Interviewer: What is the target?

Designer: It is the regulatory protein RecX from Gilvimarinus, possibly just one domain of it. The binder is a nanobody.

Interviewer: Here is the target sequence: MDTDITPEQLTAKIRNSALGSLTRREHSAYELRQKLMQKFADPQRVDETLAWVCELGYVNDERYAGMFVRSAIAKGRGPERIDRELQQKGVASTLIADALAASEADWLSLAEDVLKRKFPRPAVDYKEKAKRMRFLQYRGFSIAHINDLMW

And the starting nanobody: QVQLQESGGGLVQAGGSLRLSCAASGQTFSSYAFGWFRQAPGKEREFVALILADGDETYYADSVQGRFTISRDNAETTVYLQMNSLKPEDTAVYYCAAKLSDNKSLTLDSWYWGQGTQVTVSS

Backbone model:
Amino acid sequence: MDTDITPEQLTAKIRNSALGSLTRREHSAYELRQKLMQKFADPQRVDETLAWVCELGYVNDERYAGMFVRSAIAKGRGPERIDRELQQKGVASTLIADALAASEADWLSLAEDVLKRKFPRPAVDYKEKAKRMRFLQYRGFSIAHINDLMW
Amino acid sequence: QVQLQESGGGLVQAGGSLRLSCAASGQTFSSYAFGWFRQAPGKEREFVALILADGDETYYADSVQGRFTISRDNAETTVYLQMNSLKPEDTAVYYCAAKLSDNKSLTLDSWYWGQGTQVTVSS
């Protein structure tokens, strides 16, 4: 059976899939690659398509990291978790550092806000205080900021 | 700032054809990329077709590839969507959209939108 598409038609399908994803939301280069690889078992054409959308500027990890940091701050996430999550998205560590710095976030104030929203009443014992410190660590706040807040 | 007005929607039988028009007014028609998007009831607005400012390169959603053609006429400042071999699943409100080519985001927030035109494909 020869109902197969031509190489040019396959390239067009991959490009159109990439553009469709990008109209729905921003993607990191790595994230988009993984998404295309799940649909198209053709790594060379996927990589050519990725290079093409990067050349056009429709994929840009610096822009993605900035957007990701702003969204993560709005969700009450600390800088250590943001760093890990952006690394999982394949964003280069220099771009992550730049995006965190550019946010000008007051991480101590954010940690305090997050703590008060989750635990509106004062801690009544040592066990509850420890639980709250673990919660803030899980949210990605540094030990230094957590100690400043709790002490 | 661009303003967009769609026309050409309507009721058509499956297998039929329809041509949508999008009149653009405002500055510098040639500096815009244009697209058609559609929204069926209860669904998110989805990409249908894109035409870039430079080179008039065109791109299509997989579901319409080979059936729909986007084009632009710079002299008439108009964008078209020729829809052939229409299917009931093509039923939606179709939106013309424009963005300046220097805006590199493709997300829905980056576009200027027309008011939409209804296309209904009956079996």
């Amino acid at each position: 059976m020869d109902t197969d598409i031509t190489p040019e038609q396959l390239t067009a399908k991959i490009r159109n899939s990439a553009l469709g994803s990008l109209t729905r939301r921003e993607h990191s280069a790595y994230e988009l690659r993984q998404k295309l690889m799940q649909k198209f078992a053709d790594p060379q054409r996927v990589d050519e398509t990725l290079a093409w959308v990067c050349e056009l500027g429709y994929v840009n990890d610096e822009r993605y990291a900035g957007m990701f940091v702003r969204s993560a701050i709005a969700k009450g996430r600390g800088p250590e978790r943001i760093d890990r999550e952006l690394q999982q998205k394949g964003v280069a560590s220099t771009l992550i550092a730049d995006a965190l710095a550019a946010s000008e976030a007051d991480w101590l104030s954010l940690a305090e806000d997050v703590l008060k929203r989750k635990f509106p009443r004062p801690a009544v014992d040592y066990k509850e205080k420890a639980k709250r410190m673990r919660f803030l660590q899980y949210r990605g706040f540094s030990i230094a900021h957590i100690n400043d807040l709790m002490w | 700032q661009v303003q967009l007005q769609e026309s050409g929607g309507g009721l058509v039988q499956a297998g039929g054809s329809l041509r949508l028009s999008c009149a653009a007014s405002g500055q510098t028609f040639s500096s815009y990329a244009f697209g058609w998007f559609r929204q069926a009831p209860g669904k998110e607005r989805e990409f249908v077709a894109l035409i870039l400012a430079d080179g008039d390169e065109t791109y299509y959603a997989d579901s319409v590839q080979g059936r729909f053609t986007i084009s632009r006429d710079n002299a008439e400042t108009t964008v078209y969507l020729q829809m052939n071999s229409l299917k009931p699943e093509d039923t939606a409100v179709y939106y013309c959209a424009a963005k300046l080519s220097d805006n590199k985001s493709l997300t829905l927030d980056s576009w200027y939108w027309g008011q939409g035109t209804q296309v209904t494909v009956s079996s």

Where is the site?

Designer: It spans helical target residues, including Arg15, Asn16, Leu19, Leu22, Thr23, Trp52, Leu56 and Arg63, and the loop residues Arg25, Glu26, Gly57 and Tyr58. Numbering is sequential along each chain, without an antibody scheme. All structures and outcomes here are computed, and none has been measured. Each mutant is compared with the parent sequence, meaning the best design so far.

Interviewer: Quick check on L108M in CDR3: gain, loss or wash?

Designer: A predicted gain, so it becomes the parent sequence. Leu108 makes a backbone-to-backbone hydrogen bond with target Thr23, whereas the more flexible methionine only grazes that residue. The contacts don't explain the improvement.

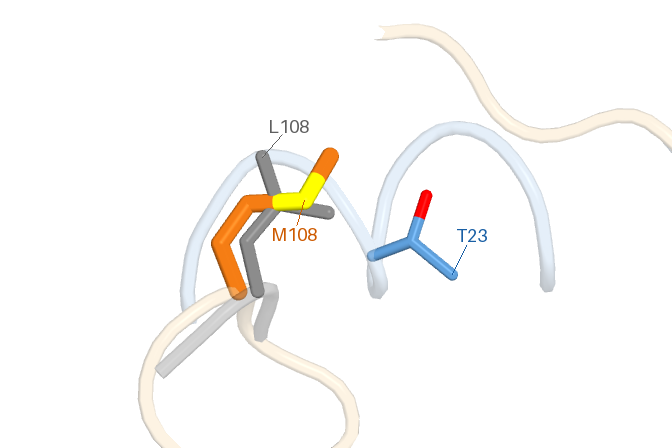
L108M beside target Thr23, with the old side chain gray, the new one orange and target residues blue. Dashes in these pictures mark polar contacts in a single prediction; the text counts only contacts that most of the models share.

Interviewer: Predict the effect of L52R/L106I/M108R on complex formation.

Designer: It is predicted to be strongly disfavoured. In CDR2, Leu52 rests against target Tyr58, while arginine only brushes Leu56 and Tyr58. Ile106 keeps leucine's contacts with target Leu22, Thr23 and Tyr58, and Arg108 restores the backbone bond to Thr23. Binder Tyr59 loses target Arg15. No single substitution can be blamed.

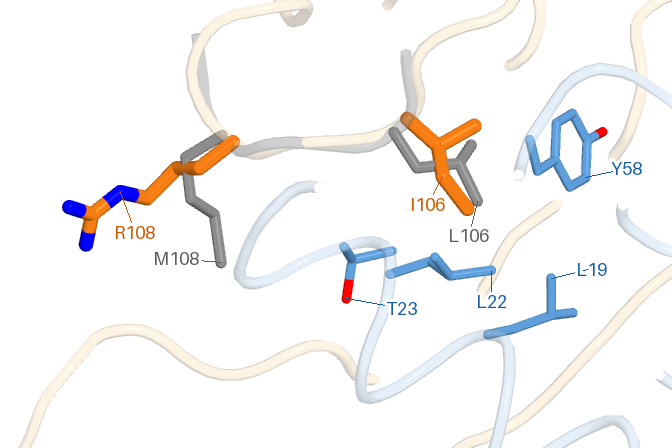
L106I and M108R with target Leu19, Leu22, Thr23 and Tyr58.

Interviewer: Does Y59W/S105D/L106Q outperform the parent sequence?

Designer: No, it is predicted to do far worse, with no reliable binding pose. In the parent, CDR2's Tyr59 lies against target Arg15, Leu19 and Trp52, and CDR3's Ser105 hydrogen-bonds to target Glu26. Aspartate might repel that glutamate, and glutamine may be too polar for Leu106's largely hydrophobic patch.

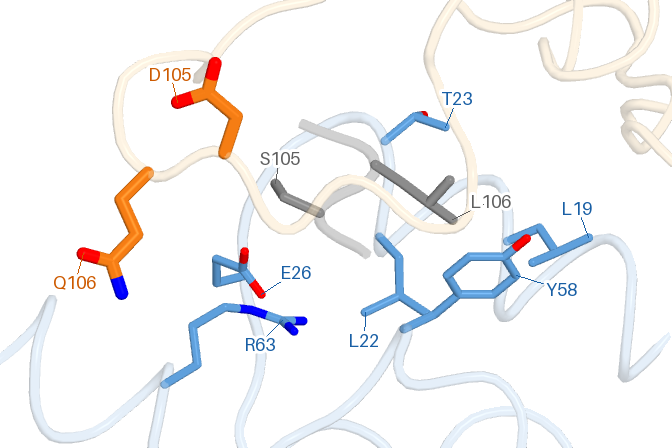
L106Q and S105D laid onto the parent's pose, near target Leu22, Thr23, Glu26 and Tyr58.

Interviewer: How should L52Y rank against the parent sequence?

Designer: Far below it in predicted binding. Tyrosine keeps leucine's packing against target Tyr58 and even adds a hydrogen bond to it. The contacts don't account for the loss, though a rigid ring may suit this spot poorly.

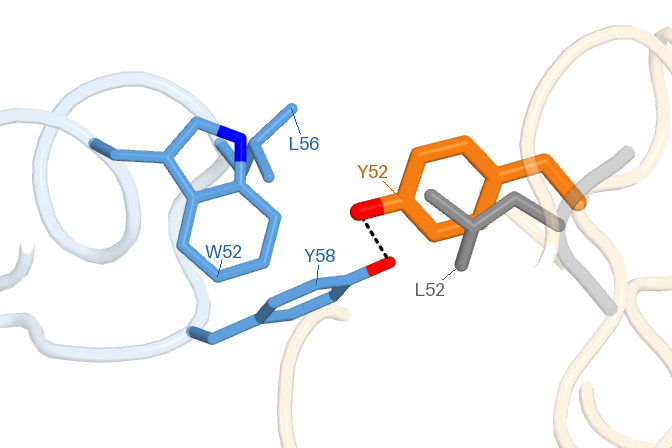
L52Y with target Trp52, Leu56 and Tyr58.

Interviewer: Does Y59R/S105Y weaken or strengthen the grip?

Designer: It greatly weakens the predicted grip. Arg59 still lies against target Leu19 and Trp52, but brings a positive charge close to target Arg15, which probably repels it. Tyr105 trades serine's hydrogen bond for packing against target Glu26 and Arg63, and framework Phe47 loses target Thr23.

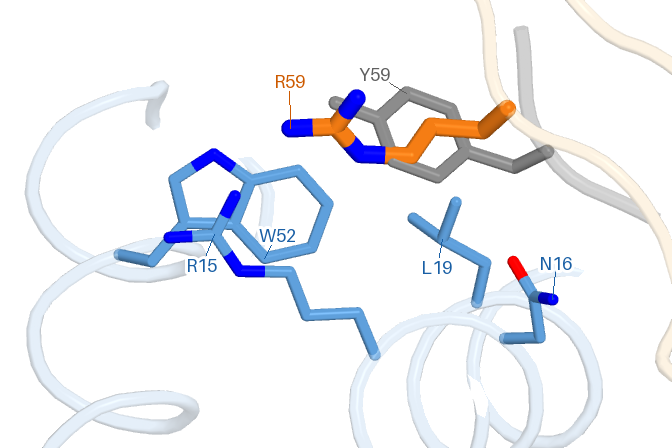
Y59R with target Arg15, Asn16, Leu19 and Trp52.

Interviewer: Is L52H/S105T/L106P a gain, a loss or a wash?

Designer: A large predicted loss, with no trustworthy pose. Both leucines that meet target Tyr58 are replaced, along with the serine that bonds to Glu26. Threonine retains a hydroxyl but adds a branch, and proline may distort CDR3. Their shares can't be separated.

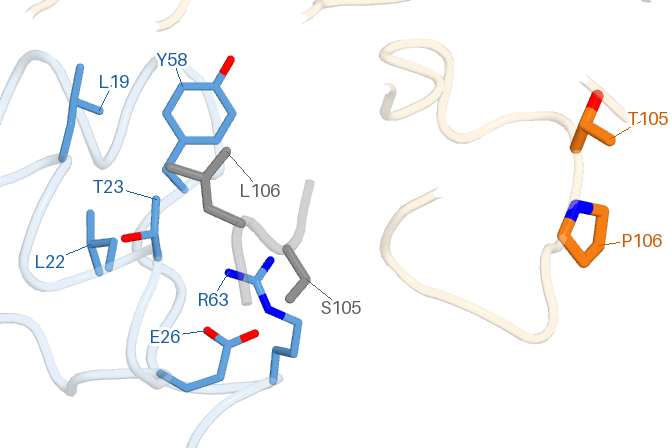
L106P and S105T laid onto the parent's pose, near target Leu22, Thr23, Glu26 and Tyr58.

Interviewer: What does L50V/Y59K/S105F do to complex formation?

Designer: It is predicted to be heavily disfavoured, and the placement is uncertain. CDR2's Leu50 only skims target Leu19 in the parent, and valine is shorter. Lys59 could bring positive charge near target Arg15, while phenylalanine lacks Ser105's hydroxyl for bonding to Glu26. Any of these might contribute.

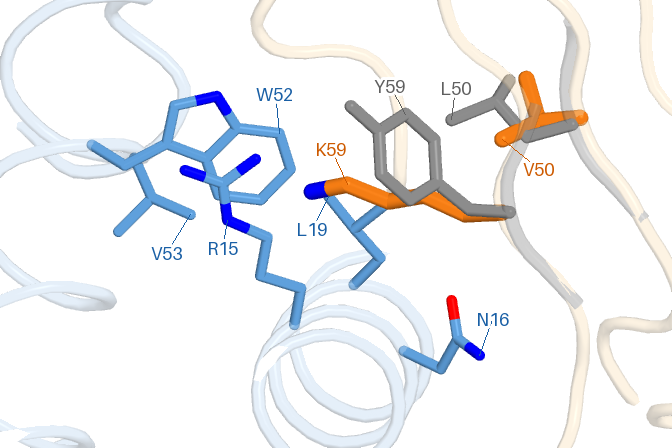
Y59K and L50V laid onto the parent's pose, near target Arg15, Leu19 and Trp52.

Interviewer: Does S101A outperform the parent sequence?

Designer: No, they are predicted to perform alike, so the parent stays. Neither serine nor alanine at this CDR3 position makes lasting contact with the target, so the hydroxyl seems dispensable.

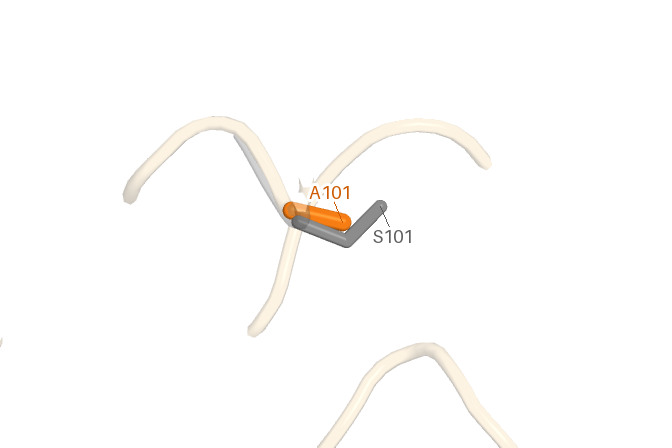
S101A, with no target residue close enough to draw.

Interviewer: Where does S105N/L106W rank?

Designer: Far below the parent in the predictions, without a dependable pose. Asparagine's longer side chain may not reproduce serine's bond to target Glu26, and tryptophan may be too bulky for leucine's place among target Leu22, Thr23 and Tyr58.

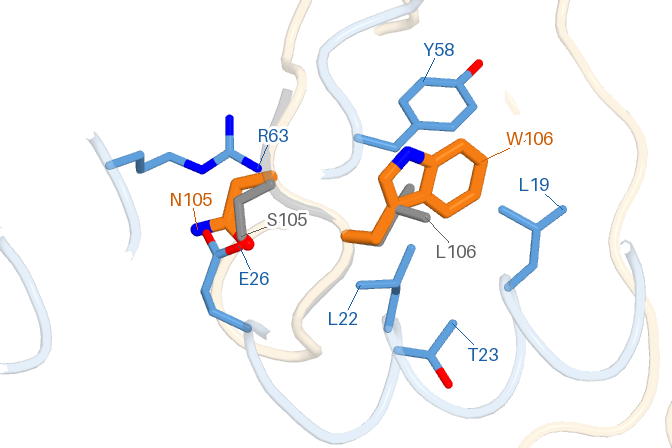
L106W and S105N with target Leu22, Thr23, Glu26 and Tyr58.

Interviewer: Does L52R/D109E loosen or tighten the grip?

Designer: It tightens the predicted grip, and this mutant becomes the parent sequence. Position 52 moves its packing from target Tyr58 to Leu56, plausibly using arginine's long aliphatic stem. CDR3's position 109 has no stable contact with either acid, and binder Tyr59 loses target Arg15. Neither substitution is isolated, but the earlier loss involving L52R now seems more likely to involve L106I or M108R.

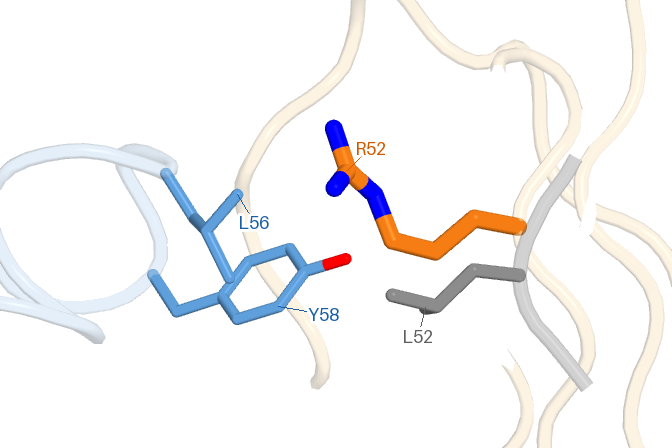
L52R with target Leu56 and Tyr58.

Interviewer: And L106Y: gain, loss or wash?

Designer: A large predicted loss, leaving no credible pose. This substitution comes alone, so position 106 clearly matters in the model. Leucine nestles against target Leu22, Thr23 and Tyr58, and I infer that the patch needs its particular shape, since every mutant replacing it fares badly.

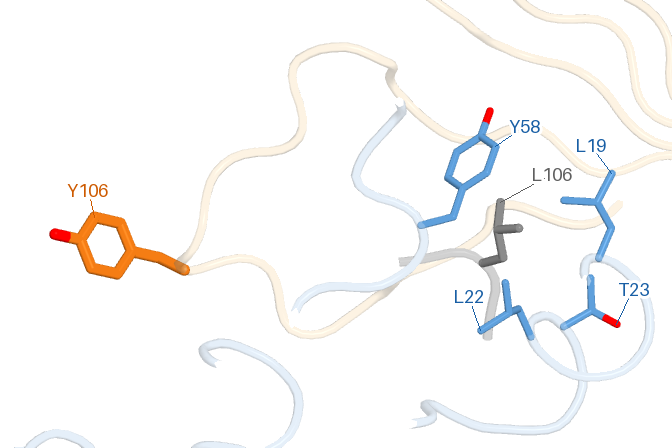
L106Y laid onto the parent's pose, near target Leu19, Leu22, Thr23 and Tyr58.

Interviewer: Predict how G55D/E57S/N103I affects complex formation.

Designer: It is predicted to be favoured, and all three substitutions carry forward. Positions 55 and 57 in CDR2 and 103 in CDR3 make no persistent target contact before or after. However, binder Arg52 gains a hydrogen bond to target Tyr58. The effect may be indirect, through loop shape or local charge, and no one substitution gets the credit.

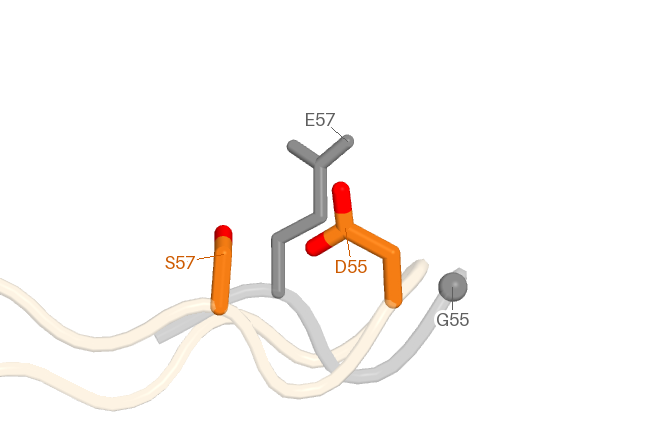
G55D and E57S, with no target residue close enough to draw.

Interviewer: Does D102S beat the parent sequence?

Designer: No, predicted binding is about the same, and the parent stays. This CDR3 residue doesn't engage the target in either form, and its charge appears to matter little.

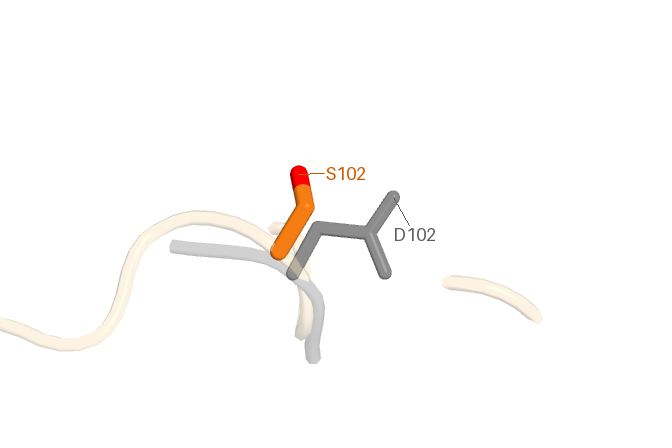
D102S, with no target residue close enough to draw.

Interviewer: How does R52M/Y59W/T107L rank?

Designer: Far below the parent, as modelled. Methionine gives up Arg52's packing on target Leu56 and its hydrogen bond to Tyr58, only grazing Leu19 and Tyr58. Trp59 keeps target Leu19 and Trp52 and adds Arg15. In CDR3, Leu107 lies against target Arg25 and Glu26 as threonine does, though those charged neighbours may suit it less. Losing the arginine's contacts is a plausible cause, but it isn't isolated.

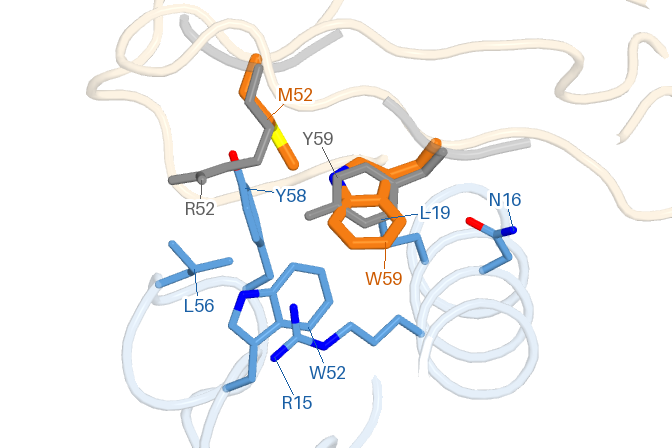
Y59W and R52M with target Arg15, Leu19, Trp52, Leu56 and Tyr58.

Interviewer: Does S110N weaken or strengthen the grip?

Designer: Neither, the predicted grip is essentially unchanged, so it isn't kept. One small polar residue replaces another in CDR3, and neither holds on to the target.

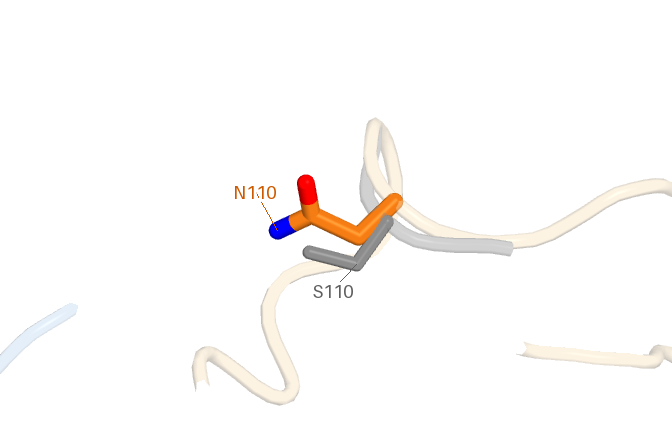
S110N, with no target residue close enough to draw.

Interviewer: Gain, loss or wash for R52S/Y59D/K104V?

Designer: A large predicted loss, with no convincing pose. Serine probably can't match Arg52's reach to target Leu56 and Tyr58. Aspartate puts charge where Tyr59 covers hydrophobic Leu19 and Trp52, and valine shortens CDR3's Lys104, which rests on target Gly57. Any or all could be responsible.

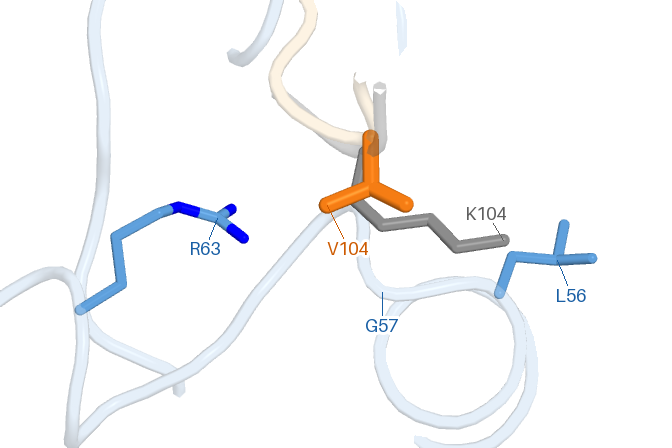
K104V with target Leu56, Gly57 and Arg63.

Interviewer: What does T28P/S110N do to complex formation?

Designer: It is predicted to leave it about unaffected, and the parent stays. Neither position 28 in CDR1 nor position 110 has a regular target contact, before or after, which probably explains the tolerance.

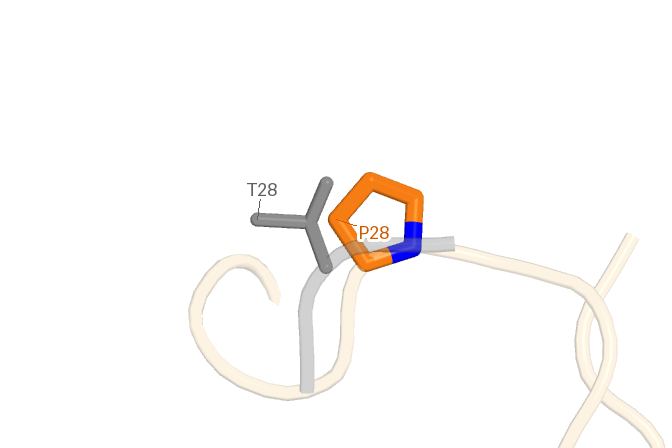
T28P, with no target residue close enough to draw.

Interviewer: Which design comes out best overall?

Designer: The one carrying L52R/G55D/E57S/N103I/L108M/D109E. Its predicted binding is far better than the starting nanobody's, and its modelled interface is confident.

Its sequence is: QVQLQESGGGLVQAGGSLRLSCAASGQTFSSYAFGWFRQAPGKEREFVALIRADDDSTYYADSVQGRFTISRDNAETTVYLQMNSLKPEDTAVYYCAAKLSDIKSLTMESWYWGQGTQVTVSS

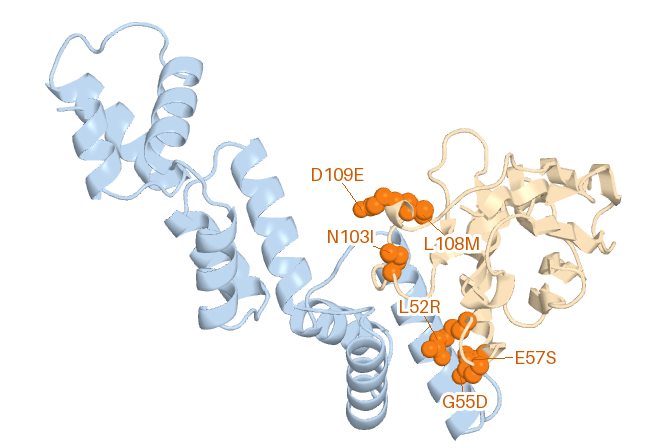
The final complex, with the target pale blue, the binder pale orange and side chains that differ from the start as orange spheres.

Interviewer: So what does this target want from a binder?

Designer: The predictions favour keeping the CDR3 core: aliphatic Leu106 against target Leu22, Thr23 and Tyr58, and small, polar Ser105 bonding to Glu26 and touching Arg63. Beside them, Lys104 rests on target Gly57, and Thr107 on Arg25 and Glu26.

In CDR2, they favour aromatic Tyr59 over target Leu19 and Trp52, and a long, flexible hydrogen-bond donor, Arg52, reaching target Leu56 and Tyr58. From the framework, Phe37 and Phe47 press on target Thr23, while Gln65 and the Tyr60 backbone hydrogen-bond to target Asn16.

The clearest things to avoid are tyrosine at binder positions 52 and 106. Charge at 59 and replacements for Ser105 also look unfavourable, though they appear only in combinations. Positions 28, 101, 102 and 110 tolerate the substitutions tried, and other changes outside the contact surface can improve predicted binding. An extra hydrogen bond alone guarantees nothing.